Student: The target is an antibiotic biosynthesis monooxygenase from Actinomycetes: MAYVVLATWIAKPGEADAIRKILETVTPGNRAEEKVLAFQAHVSKDDPNTFVLYEKYADASGYADHRGTEAFKTHVLGDAIPRLADRTVREFETIE

The starting binder is an antibody Fv: VH: EVQLVQSGAEVKKPGESLKISCKGSGYTSTKSYIAWVRQMPGKGLEWMGMIEMDYLFIRYSPSFQGQVTISADKSITTAYLQWSSLKASDTAMYYCARREIGGSDGLPYWGQGTLVTVSS VL: DIVMTQTPLSSPVTLGQPASISCRSSQSLELAGGENRLSWLQQRPGQPPRLLIYKASNRFSGVPDRFSGSGAGTDFTLKISRVEAEDVGVYYCMQYILPPYTFGGGTKVEIK

In silico complex, binder last:
Amino acid sequence: MAYVVLATWIAKPGEADAIRKILETVTPGNRAEEKVLAFQAHVSKDDPNTFVLYEKYADASGYADHRGTEAFKTHVLGDAIPRLADRTVREFETIE
Amino acid sequence: EVQLVQSGAEVKKPGESLKISCKGSGYTSTKSYIAWVRQMPGKGLEWMGMIEMDYLFIRYSPSFQGQVTISADKSITTAYLQWSSLKASDTAMYYCARREIGGSDGLPYWGQGTLVTVSS
Amino acid sequence: DIVMTQTPLSSPVTLGQPASISCRSSQSLELAGGENRLSWLQQRPGQPPRLLIYKASNRFSGVPDRFSGSGAGTDFTLKISRVEAEDVGVYYCMQYILPPYTFGGGTKVEIK
């Protein structure tokens, strides 16, 4: 049973390209984290300002570890989040 | 049930400091946005800003940036609104409101309000 | 900041008759997929605001079905099909697509 986070990021007007670049920058390092089983960012085909992040962790401690990394503090907290008009986070457990 | 209980009414003089609180129950502290809304006597509603309780990330309205401090203690599910030096024009009703971090329903839950009166 | 313009300022209504409140935004409130980040709030005399409608047309839990919201983009309407005495108060639209969130100036509904 794995721990899944589904995040929706809505960029402020004019910030979508910066958000895309941030997501491209962090993805290799995120995937290399010990407890990250999958990490995939998506951009909406209908709205270039809307992104969905699929994050799968071995357990909830993997998500806690991810949020404590220097990369998260620098690129997510310090750069991406100020460029967002809205952010939602939903948490799941896998069914199998 | 979700509840937001605000601290009691305050009567202050200009130049004094003040910190008012909004204590939540019936939900997970880190899964919330808490907003502060001002209503001056006889006037409409003004969004002052919002704090994301998980990362304690704060968004201020430009009109209130530098005029107040929004903060929180997530261990007791409490958000705060603070002035370092009150003015008579700060006399108003102050509401807190909550949105779940995964929600998209605006501001569904409201506290009862804290009346702040600033007079010499 | 997105400017929200609300009309009428005052809506005196005979008990049992309909009321209609308009809200216009200076920018589109529509996201991908057609979701509009517009809500309607009710503030009864002496009470905190109460959420009625979110996403322009979705009634919040516990809100009577005489309240309905419609509209998209920049033009939105709240309708009360049959005004009751408990509906007296001030109604606000609020956009929540882009911080700072902003409100309309309010519409006072009263029984005449």

How does it sit?

Tutor: All structures and binding effects here are computed predictions, not laboratory measurements. Numbering is sequential along each chain.

The binder meets the target strand running from A85 to E91. There, heavy K31 forms a salt bridge with target E91, heavy E52 with target R87, and both heavy R99 and light R37 with target D86. Heavy Y55 and F57 lie against neighbouring helices, while the light chain reaches target I10 and nearby loops.

Student: What does heavy I101T do in CDR-H3?

Tutor: It is predicted to impair binding severely. Heavy I101 rests against target V89, and their backbones share a hydrogen bond. With threonine, the binder has no reliable placement. The smaller, polar side chain probably loses hydrophobic packing that supports the backbone pairing.

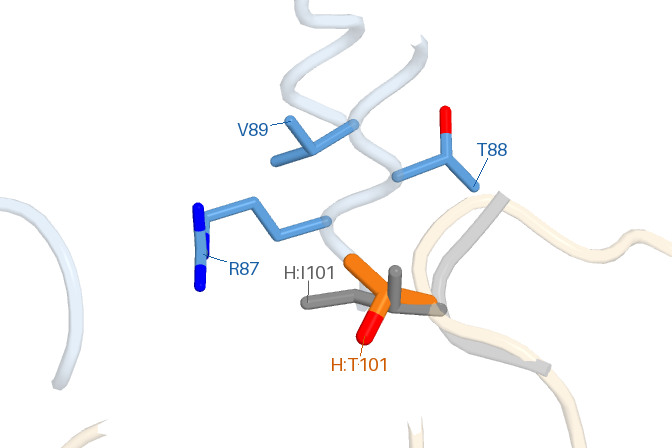
Heavy I101T overlaid on the earlier pose, with the old side chain gray, the new one orange, and target R87, T88 and V89 blue. Only one of the repeated predictions is pictured each time, with dashes for its possible hydrogen bonds; the description keeps to bonds found in a majority of the models.

Student: And light L31P, in CDR-L1?

Tutor: That is expected to hurt badly. Leucine covers target I10, whereas the proline variant cannot be positioned with confidence. Proline restricts the backbone and may distort the loop.

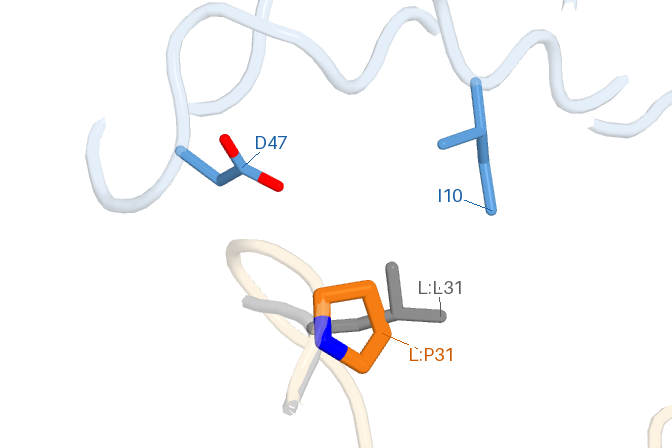
Light L31P overlaid on the earlier pose, near target I10 and D47.

Student: How does heavy Y55W fare in CDR-H2?

Tutor: It is predicted to impair binding greatly. Tyrosine nestles among target R67, F72, L77, I81 and R87. Tryptophan leaves the pose uncertain, perhaps because its double ring is too bulky for that space.

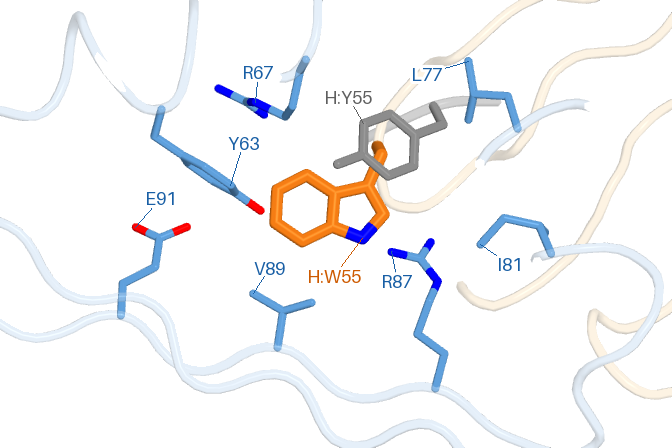
Heavy Y55W among target R67, L77, I81 and R87.

Student: What about light L31R?

Tutor: This edit is expected to hurt. Arginine still lies against target I10, but two hydrogen bonds to the target backbone disappear: heavy R99 to R87, and heavy I101 to V89. The long, charged side chain may disturb how the binder meets the strand.

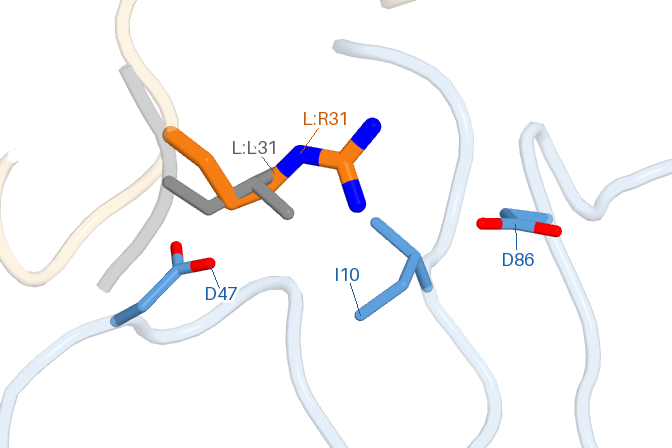
Light L31R with target I10, D47 and D86.

Student: What happens with light P99L, in CDR-L3?

Tutor: Binding is predicted to be much impaired. Proline sits against target A85, and no dependable pose emerges with leucine. The compact ring may both shape the loop and fit where leucine cannot.

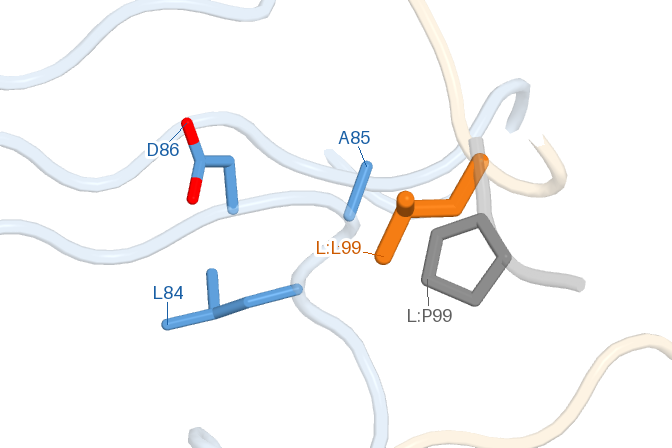
Light P99L beside target L84, A85 and D86.

Student: And light R37F, in CDR-L1?

Tutor: It is expected to hurt a great deal. Arginine pairs with target D86, while the variant's placement is unclear. Phenylalanine cannot form a salt bridge, so it probably deprives that acid of an important partner.

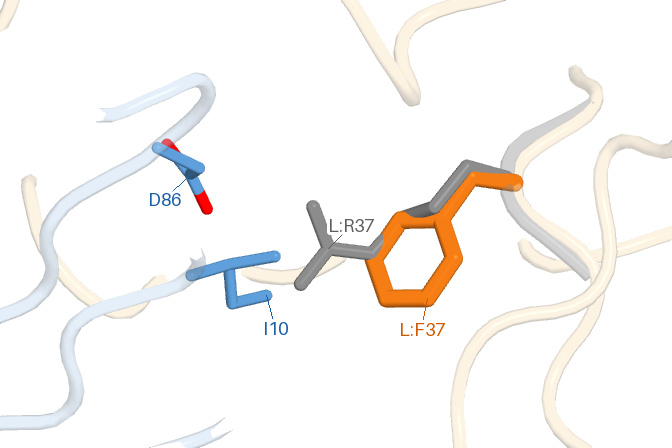
Light R37F overlaid on the earlier pose, near target I10 and D86.

Student: What follows from heavy E52W, in CDR-H2?

Tutor: A large impairment of binding is predicted, with no trustworthy pose. Glutamate complements the positive charge of target R87. Tryptophan removes that pairing and may crowd the site too.

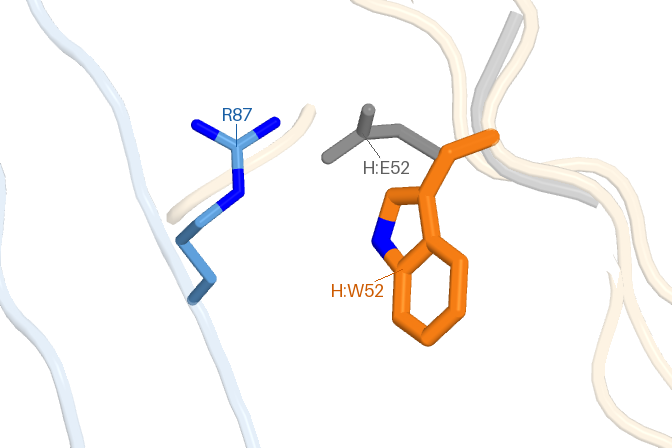
Heavy E52W overlaid on the earlier pose, beside target R87.

Student: How about heavy Y33D, in CDR-H1?

Tutor: Aspartate is expected to hurt severely. Tyrosine hydrogen-bonds to the backbone of target R87, and the variant's contacts cannot be established. A short acid probably cannot reach that far, and it adds negative charge near heavy E52.

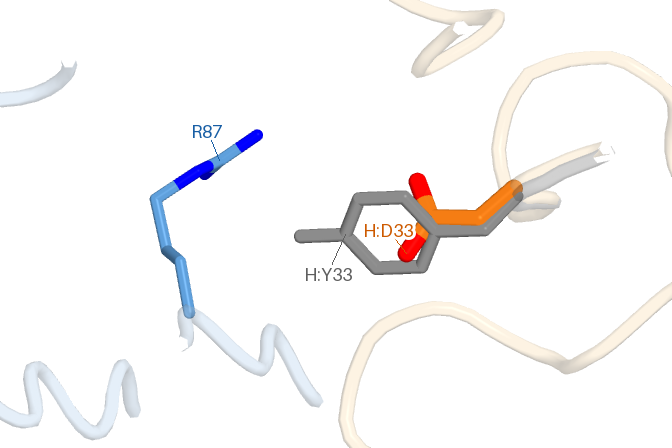
Heavy Y33D overlaid on the earlier pose, beside target R87.

Student: What does light L98P do in CDR-L3?

Tutor: It is predicted to impair binding sharply. Leucine leans on target P13 in a loop, but the variant finds no convincing position. A second proline directly before light P99 may force an unsuitable turn.

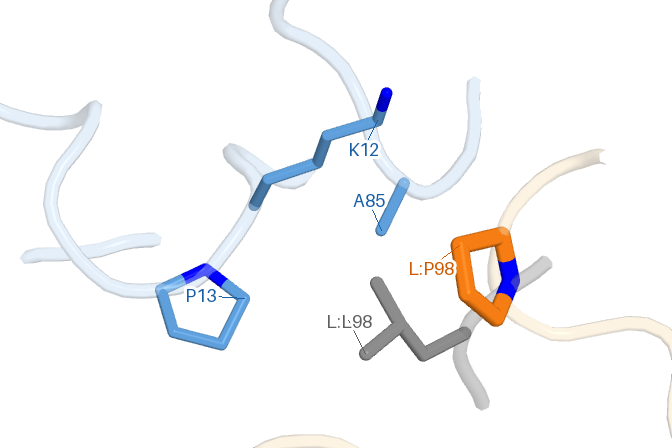
Light L98P with target K12, P13 and A85.

Student: And heavy G102T, in CDR-H3?

Tutor: Threonine is expected to hurt, so the starting design remains the current lead. The glycine backbone hydrogen-bonds to target R90, while the variant's pose is in doubt. A side chain that branches so near the backbone may fit poorly here.

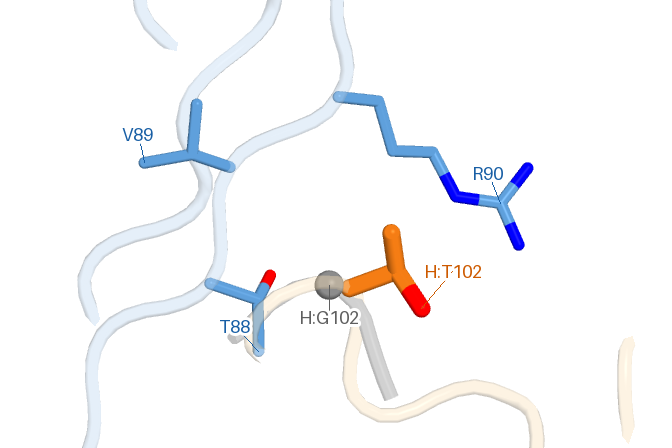
Heavy G102T alongside target T88, V89 and R90.

Student: What about heavy Y55L?

Tutor: It is predicted to improve binding greatly, and this variant becomes the current lead. Leucine keeps tyrosine's contacts with target F72 and L77, dropping those with R67, I81 and R87. The hydrogen bond from heavy G102 to target R90 also goes. Those losses do not explain the gain, but a smaller nonpolar side chain may settle against the helices more comfortably than tyrosine or tryptophan.

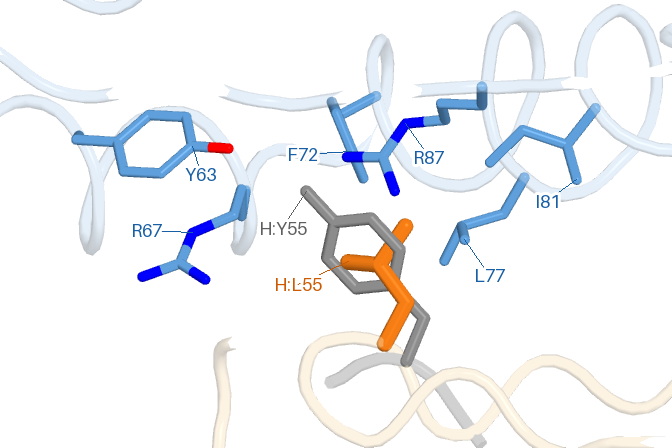
Heavy Y55L among target R67, F72, L77, I81 and R87.

Student: With heavy Y55L kept, what does heavy G103N do in CDR-H3?

Tutor: It is expected to help, and joins the current lead. Like glycine, asparagine only grazes target T88. Elsewhere, light L98 gains contact with target K12. The benefit may be indirect, since the local contacts do not account for it.

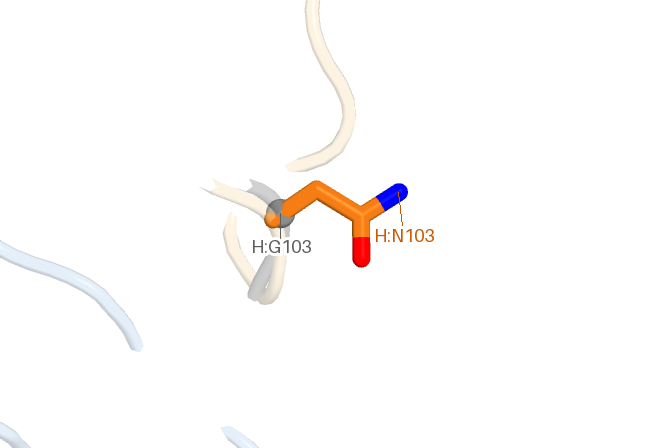
Heavy G103N, with no target residue close enough to be drawn.

Student: And heavy G102S, on top of heavy Y55L/G103N?

Tutor: Binding is predicted to improve, so the edit is carried forward. Serine, like glycine, just brushes target T88, V89 and R90. The salt bridge between heavy E52 and target R87, seen at the start, is regained, while heavy F57 loses contact with target P82. Serine may adjust the loop without the crowding that threonine's extra methyl group could cause, although threonine appears in a different background.

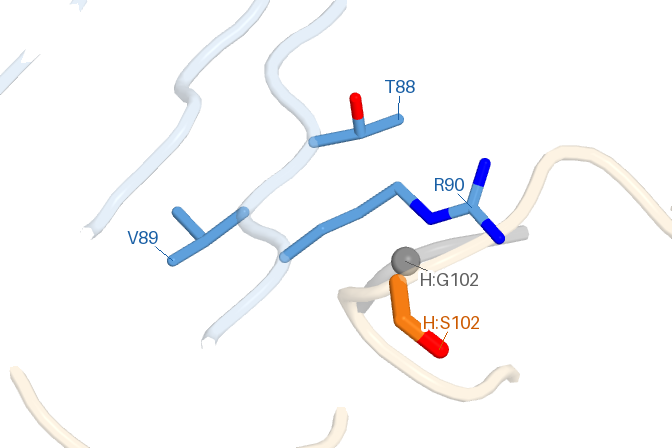
Heavy G102S alongside target T88, V89 and R90.

Student: How does heavy Y33S affect the current lead?

Tutor: It is expected to hurt badly. The hydrogen bond to the backbone of target R87 disappears, serine finds no lasting contact, and the binder shifts. Heavy D54 gains a salt bridge with target R87, heavy L55 trades target R67 for R87, and heavy F57 meets target L84. Heavy R59 escapes the like charge of target K12 but loses its hydrogen bond to the backbone of target I81. As with aspartate, tyrosine's reach and bulk seem to be missed, and the new contacts do not compensate.

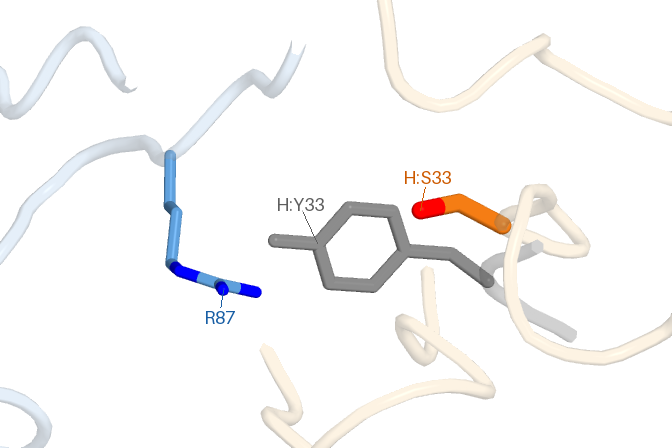
Heavy Y33S beside target R87.

Student: What about light L31Q?

Tutor: Predicted binding is essentially unchanged, and the current lead keeps leucine. Glutamine also rests on target I10, which suggests that an uncharged side chain of similar size is enough.

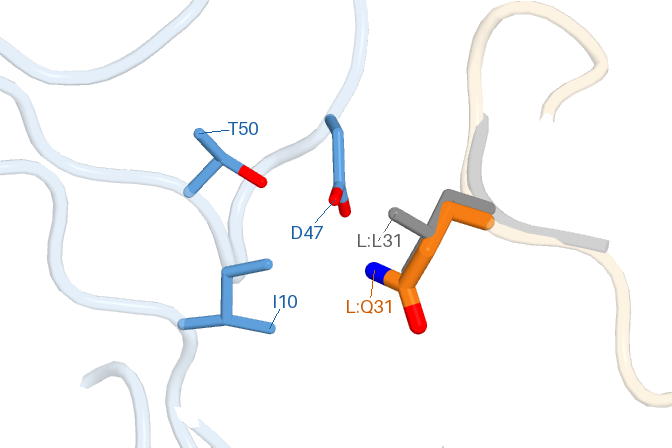
Light L31Q with target I10, D47 and T50.

Student: Which design is best overall?

Tutor: Heavy Y55L/G102S/G103N, which is predicted to improve binding greatly over the start and has a confidently modelled interface. Its sequence is: VH: EVQLVQSGAEVKKPGESLKISCKGSGYTSTKSYIAWVRQMPGKGLEWMGMIEMDLLFIRYSPSFQGQVTISADKSITTAYLQWSSLKASDTAMYYCARREISNSDGLPYWGQGTLVTVSS VL: DIVMTQTPLSSPVTLGQPASISCRSSQSLELAGGENRLSWLQQRPGQPPRLLIYKASNRFSGVPDRFSGSGAGTDFTLKISRVEAEDVGVYYCMQYILPPYTFGGGTKVEIK

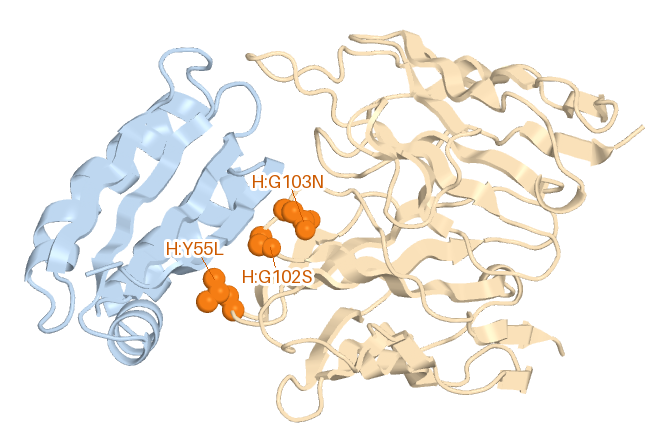
The whole final complex, with the target pale blue, the binder pale orange, and the heavy Y55L/G102S/G103N side chains as orange spheres.

Student: What does this target want from a binder?

Tutor: Along the target strand, the predictions favor complementary charges and backbone hydrogen bonds: light R37 for target D86, heavy E52 and Y33 for target R87, and hydrophobic heavy I101 for target V89. Heavy K31, D54 and R99 add salt bridges, though no variant tests them.

At target F72 and L77, they favor leucine over large aromatics at heavy 55. In CDR-H3, they prefer serine at heavy 102 and asparagine at heavy 103, despite little direct contact. On the light chain, they favor keeping L98 and P99, with leucine or glutamine at 31.

They argue against replacing salt-bridge partners with aromatics, shortening heavy Y33, putting threonine at heavy 101 or 102, adding proline at light 31 or 98, and placing arginine at light 31.